Substitutions in a minibinder against a Bacillota arylesterase

The target is an arylesterase from Bacillota, with the sequence: MKIICFGDSLTFGYQVSREDKWHVIAATKTGIQLVNRGVSGDTTVGMLKRIQRQVFQAKPDGMILMGGYNDIFFNRSWEQAAENLAAMVDQSRAKGIQVFVAIPPPIHLPVTFKEGGEMVDFEKAAVMIADYCQWLRDYTTSSQLFTLDFSAAGDWRDNDLYLDGIHQSPAGHRLMADQVIDFLDKTGIAK

The starting minibinder has the sequence: SDAMENYQKAYDKAAKGQPTADDLVNLFEKVKDKQSPKVNAGLLKVLQEYGKQNEIARFYLKYLKGFDPKSKDAFKKLYFIAQLLAI

Predicted starting complex, target first:
């Protein structure tokens, strides 16, 4: 069984060694092939441009789809990110791919980049992120989609789960891996 | 000249695939203990080159109006942009 992890830096595993990345830990523990197609800095617009080559042509059994935070950081509407995410879901399902929509961990403002923050308003971004993640929960429920909610377990107020309030530390990646392992077990995919 | 050549070589090594945002962060990490006005000017040029094909980099580079590579904050400002590009 092959699952593609499709997303941004939170999927890529920014500044974390391979053995500590959540997709590697989860693949090792479940025996399921998890292929990393995360691209740091990517938006849902960029993801739409590469999904055919990096997901559809590989003909995976499933996809863990996680994105939209960079759209928000680059001062785009979260509604546009939501529309693009829904389009990727529709396109993937039309190809017979099982889509698992992931809700990313929240950003953690107390340790988020303080200096030079005039380039990105992280307090405003946090509000837009909360709205986007709530939309994701509502959308996946109403569409009867499998949801991998990384925000649902663990204490993401713990500074040690982050490198910089956005990207997960090795400890944050282990927490995410545990949630992926539990998700795959509960859905019966690990058979 | 040496710092610029070093950064150009690192960039050229990645050039067939285009550097990723992670490649930019890694470049800054390699030279963070060797900050100088010359290093800072070279790093700005790398970011400007990256921005030729990356609208988000061009967006952040607008915040560097009047950039002074001699400023004590010069490296930090450039590194912050690379970190934002890798989000």
């Amino acid at each position: 069984m092959k699952i593609i992890c499709f997303g941004d830096s939170l999927t890529f595993g920014y500044q974390v060694s391979r053995e500590d990345k959540w997709h590697v830990i989860a693949a090792t523990k479940t025996g399921i092939q998890l292929v990393n197609r995360g691209v740091s800095g990517d938006t849902t617009v960029g993801m739409l441009k590469r999904i055919q080559r990096q997901v559809f042509q590989a003909k995976p059994d499933g996809m863990i789809l996680m994105g939209g935070y960079n759209d928000i950081f680059f001062n785009r509407s979260w509604e546009q990110a939501a529309e693009n995410l829904a389009a990727m879901v529709d396109q993937s399902r039309a190809k017979g791919i099982q889509v698992f929509v992931a809700i990313p961990p929240p950003i953690h403002l107390p340790v988020t980049f303080k200096e030079g923050g005039e380039m990105v308003d992280f307090e405003k971004a946090a509000v837009m992120i909360a709205d986007y993640c709530q939309w994701l929960r509502d959308y996946t429920t109403s569409s009867q989609l499998f949801t991998l909610d990384f925000s649902a377990a663990g204490d993401w107020r713990d500074n040690d789960l982050y490198l910089d309030g956005i990207h997960q530390s090795p400890a944050g990646h282990r927490l995410m891996a545990d949630q992926v392992i539990d998700f795959l077990d509960k859905t019966g995919i690990a058979k | 000249s040496d710092a610029m050549e070093n950064y150009q070589k690192a960039y050229d090594k990645a050039a067939k695939g285009q550097p990723t945002a992670d490649d930019l962060v890694n470049l800054f990490e390699k030279v963070k203990d060797k900050q100088s006005p010359k290093v800072n000017a070279g790093l700005l040029k790398v970011l400007q080159e990256y921005g030729k094909q990356n609208e988000i980099a061009r967006f952040y580079l607008k915040y560097l109006k009047g950039f002074d590579p001699k400023s004590k904050d010069a490296f930090k400002k450039l590194y912050f942009i690379a970190q934002l590009l890798a989000i």

All structures and binding effects described here are computed predictions, not measurements.

When histidine is introduced in place of the binder's Leu84, predicted binding declines sharply. Leu84, on helix 5, rests against the target's Phe113, Met119 and Val120, whereas the variant cannot be placed on the target with confidence. A polar ring probably suits this greasy patch poorly. The starting design remains the parent, the best design so far, on which the next trial builds.

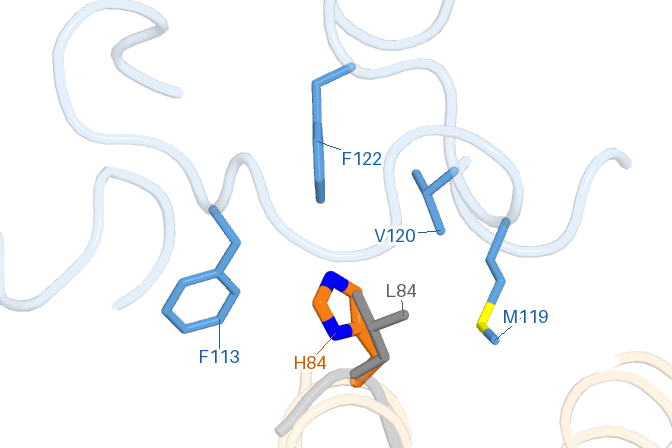
Histidine (orange) in place of binder Leu84 (gray), with target Phe113, Met119, Val120 and Phe122 (blue). Throughout, dashed lines are the polar contacts of just the one model drawn; the text goes by what most predictions agree on, which may be fewer bonds.

With alanine in place of the binder's Asp22, we'd expect much weaker binding than the parent's. This helix 2 aspartate touches target Phe12 and hydrogen-bonds to target Ser40. The variant yields no reliable bound structure, but alanine's methyl group cannot make that bond, which may account for the loss. Asp22 stays.

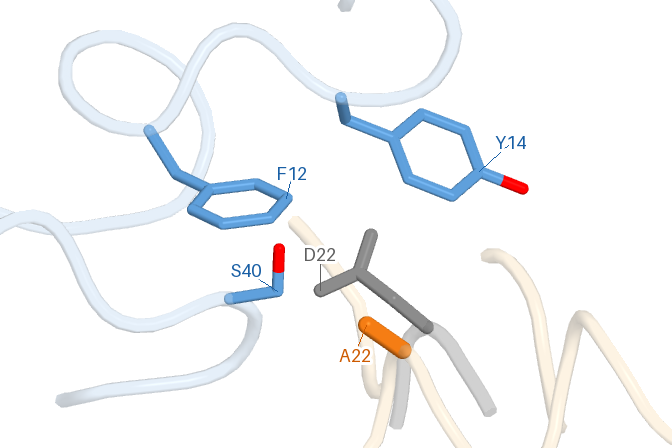
Alanine in place of binder Asp22, with target Phe12, Tyr14 and Ser40.

On helix 4, lysine in place of the binder's Ile56 strengthens predicted binding. Both side chains lie against target Phe74, but lysine also hydrogen-bonds to the target's Asn70 and Gly41 backbone. Its long carbon stem seems to preserve the packing while delivering an amine to polar partners. Elsewhere, binder Glu55 meets target Phe74, and binder Tyr63 gains a hydrogen bond to target Arg76. This variant becomes the parent.

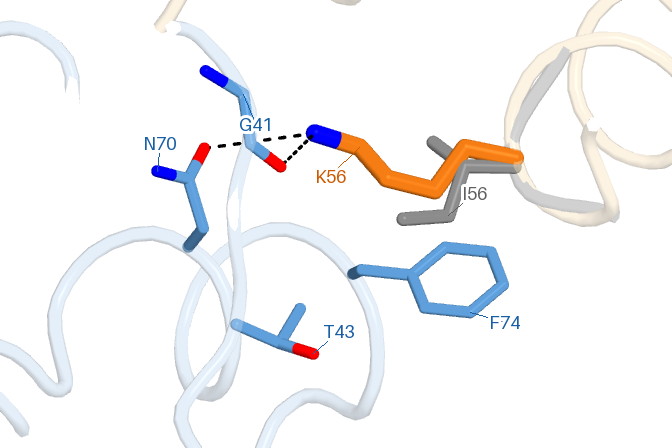
Lysine in place of binder Ile56, with target Gly41, Asn70 and Phe74.

When glutamine takes the place of the binder's Lys56, modelled binding declines. Contact with target Phe74 survives at this position, but both of lysine's hydrogen bonds disappear, suggesting that a shorter, neutral polar group is not enough. Binder Glu55 also leaves that ring as binder Tyr60 joins it. Lys56 is kept.

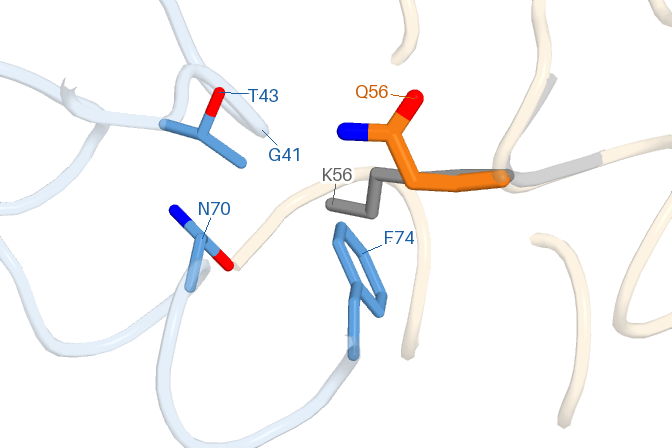
Glutamine in place of binder Lys56, with target Gly41, Asn70 and Phe74.

For arginine in place of the binder's Gln83, we'd expect binding on par with the parent's. Either helix 5 residue leans on target Phe113, which binder Leu84 now also touches. The added charge apparently finds no partner, and the parent is unchanged.

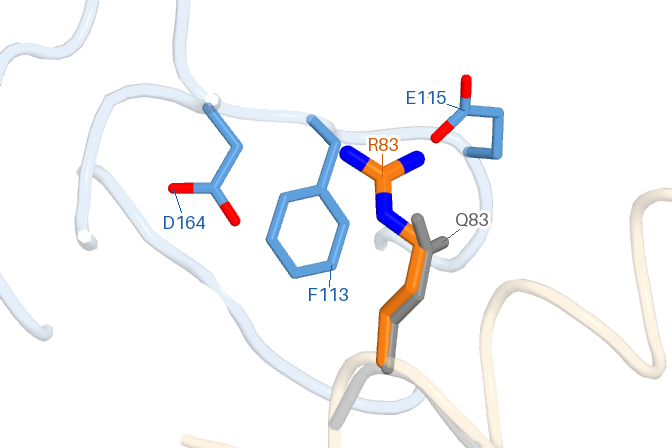
Arginine in place of binder Gln83, with target Phe113, Glu115 and Asp164.

Back on helix 4, methionine in place of the binder's Lys56 greatly weakens predicted binding. Methionine still reaches target Phe74 but makes neither hydrogen bond, and binder Tyr63 loses its bond to target Arg76. Together with isoleucine and glutamine, this points to the amine as lysine's advantage. Lysine stays.

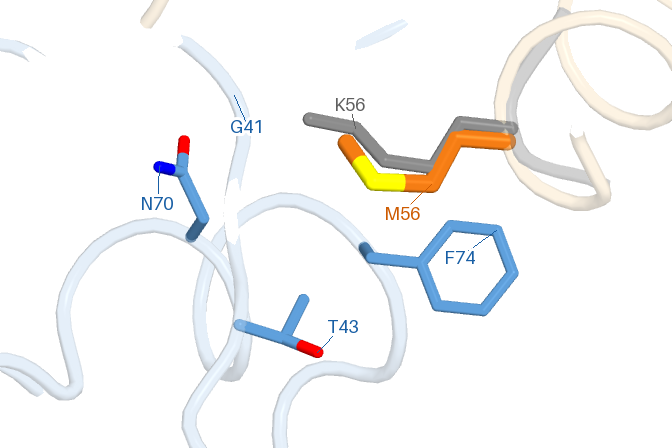
Methionine in place of binder Lys56, with target Gly41, Asn70 and Phe74.

When the parent receives tyrosine in place of Glu55 and valine in place of Tyr63, computed binding declines. Both helix 4 positions keep their packing partners: target Phe74 for the first, target Glu118 and Met119 for the second. However, valine cannot hydrogen-bond to target Arg76 as tyrosine does, and binder Lys56 loses its bond to target Asn70. The trial cannot divide the blame, and neither substitution is kept.

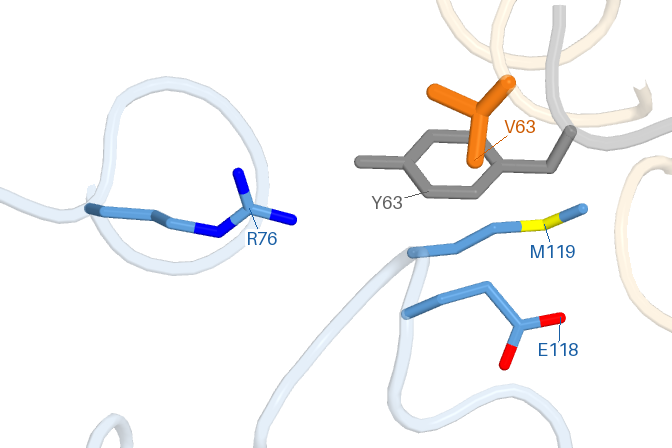
Valine in place of binder Tyr63, with target Arg76, Glu118 and Met119.

With leucine in place of Ile87, the binder's C-terminal residue, we'd expect stronger binding than the parent's. Its backbone still hydrogen-bonds to target Ser9 and Asn70 and adds a bond to the target's Gly41 backbone. The side chain stays against target Phe73 and Ile166 while trading target Asn70 and His167 for Phe122. Moving the branch farther from the backbone may let the terminus settle better. Although binder Lys56 and Tyr63 lose their respective bonds to target Asn70 and Arg76, this variant becomes the parent.

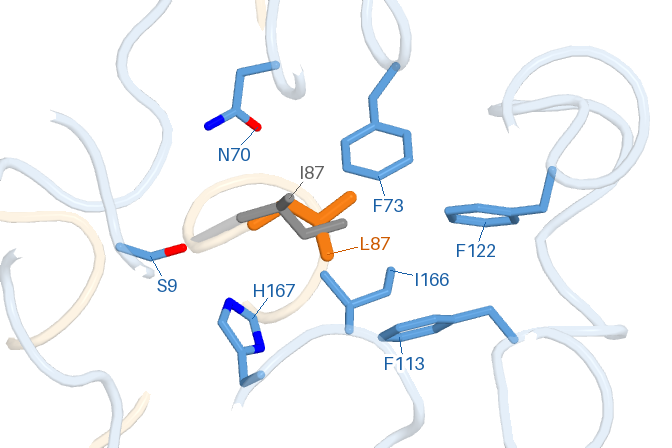
Leucine in place of binder Ile87, with target Ser9, Asn70, Phe73, Phe122, Ile166 and His167.

On helix 2, asparagine in place of the binder's Glu29 leaves predicted binding about as it is. Glutamate has no lasting target contact, while asparagine hydrogen-bonds to target Gln15, which binder Val25 now touches too. The new bond may merely replace one to water. The parent keeps Glu29.

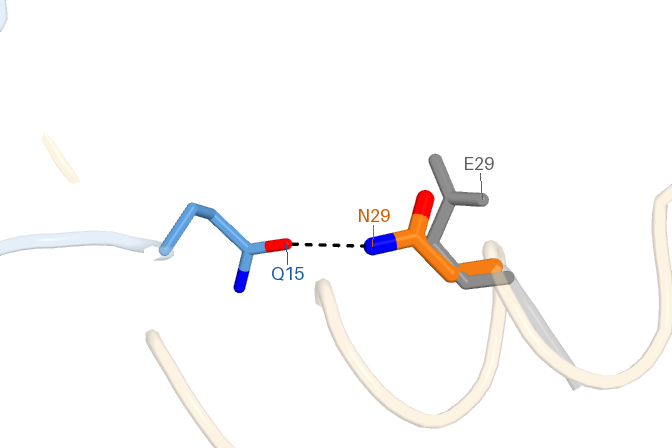
Asparagine in place of binder Glu29, with target Gln15.

When glutamine is put in place of the binder's Val25, predicted binding falls steeply. Valine, on helix 2, sits against target Tyr14. Glutamine keeps that contact and adds a hydrogen bond there, but binder Asn26 loses its bond to target Gln15. A compact nonpolar side chain probably fits without disturbing its neighbor, and Val25 stays.

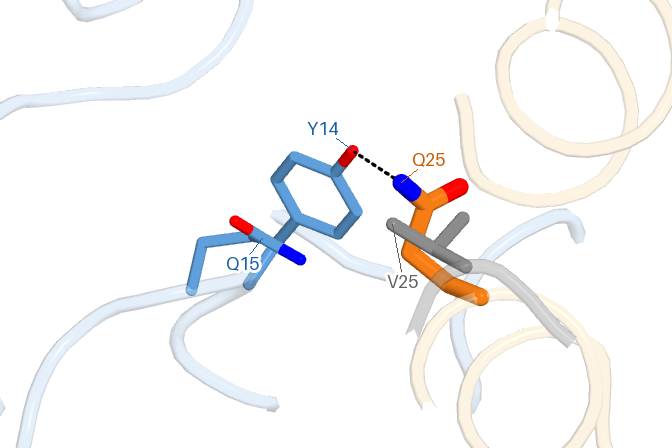
Glutamine in place of binder Val25, with target Tyr14 and Gln15.

For a binder with tyrosine in place of Lys76 and glutamine in place of Leu85, both on helix 5, we'd expect far weaker binding than the parent's. Tyrosine gives up the salt bridge to target Glu115 and finds no stable contact, while position 85 only grazes target Ser40 and Gly41 either way. Binder Tyr60 gains contact with target Phe74. The lost charge pair or poorer packing within the binder could be responsible, and both substitutions are dropped.

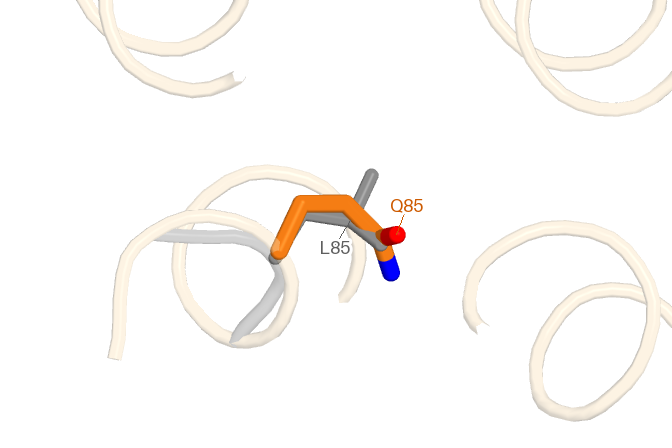
Glutamine in place of binder Leu85.

On helix 2, glycine in place of the binder's Ala21 greatly weakens modelled binding. Both residues only brush target Ser40, and binder Asp22 and Lys76 even gain packing against target Tyr14 and Glu115, respectively. The contacts do not explain the result, though glycine may loosen the helix. Ala21 is retained.

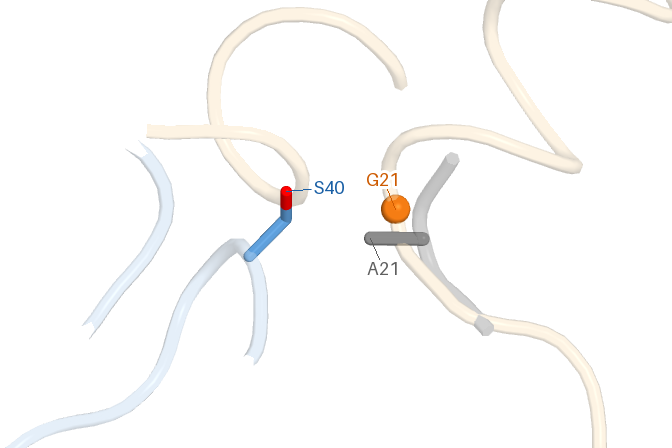
Glycine in place of binder Ala21, with target Ser40.

When the parent receives serine in place of Asp2 and valine in place of Phe59, predicted binding improves. Position 2, on helix 1, has no persistent target contact in either form. On helix 4, valine meets target Phe74 as phenylalanine does, and binder Tyr60 now joins it. The smaller side chain may make room, but neither substitution can be credited alone. Both are carried forward.

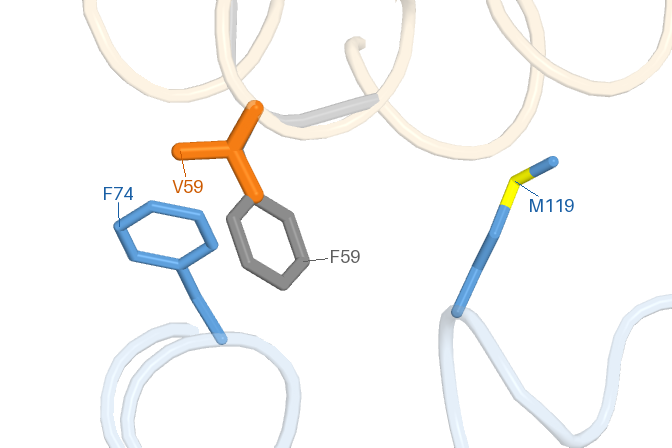
Valine in place of binder Phe59, with target Phe74 and Met119.

With leucine in place of the binder's Pro19, we'd expect binding stronger than the parent's. Neither residue at this loop position engages the target consistently, so the contacts offer no explanation. Leu19 joins the parent.

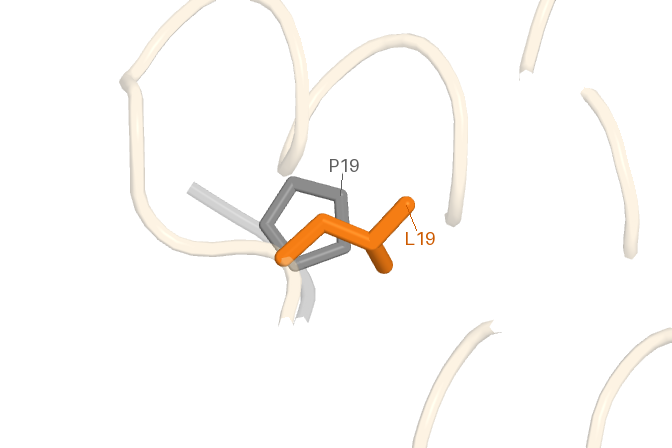
Leucine in place of binder Pro19.

On the binder's helices 2 and 5, isoleucine in place of Asp22 and tryptophan in place of Gln83 weaken predicted binding. Isoleucine touches target Phe12, Tyr14 and Ser40 but forfeits the hydrogen bond to that serine. Tryptophan exchanges target Phe113 for Phe122, Asp164 and Ile166, hydrogen-bonding to the aspartate. The backbone bond of binder Ala86 shifts from target His167 to Ser40, while binder Asn26 and Phe80 lose their respective links to target Gln15 and Glu115. The new contacts seem not to repay these losses, and the pair is set aside.

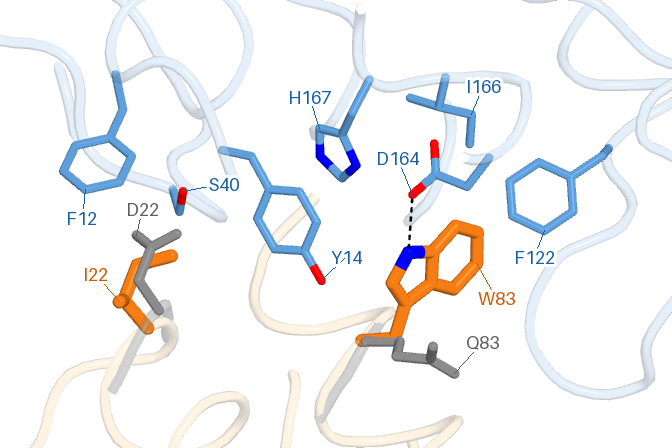
Tryptophan in place of binder Gln83 and isoleucine in place of binder Asp22, with target Phe12, Tyr14, Ser40, Phe122, Asp164 and Ile166.

The best design carries Ser2, Leu19, Lys56, Val59 and Leu87, and is predicted to bind far better than the start, through a confidently modelled interface. Its sequence is: SSAMENYQKAYDKAAKGQLTADDLVNLFEKVKDKQSPKVNAGLLKVLQEYGKQNEKARVYLKYLKGFDPKSKDAFKKLYFIAQLLAL

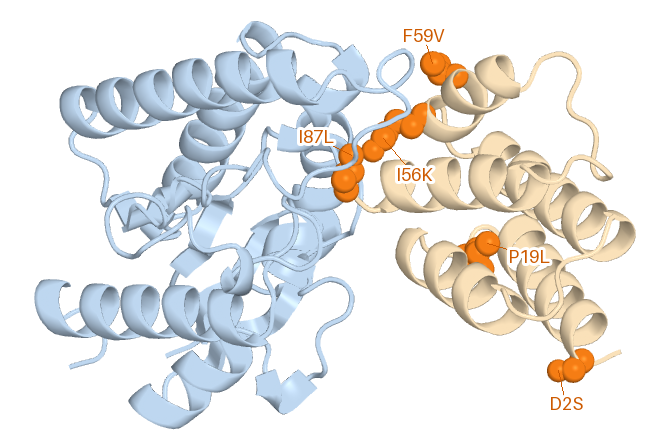
The final complex, with the target pale blue, the binder pale orange and side chains that differ from the start as orange spheres.

Against this target, the predictions favor nonpolar and aromatic side chains over the patch formed by its Phe113, Met119, Val120 and Phe122, supplied here by binder Tyr60, Phe80, Ile81 and Leu84. They favor leucine at binder position 87, with its backbone bonded to target Ser9, Gly41 and Asn70, and lysine at 56, spanning target Phe74 and the Gly41 backbone. On the binder's helix 2, they favor an aspartate at 22 that bonds to target Ser40, a compact valine at 25 against target Tyr14, and an intact bond from Asn26 to target Gln15.

The predictions argue against giving the binder histidine at 84, glutamine at 25, glycine at 21 or an uncharged residue at 56, and against replacing Lys76 and Leu85 together. An extra hydrogen bond or a bulkier side chain does not by itself improve expected binding, so each gain should be weighed against what it displaces.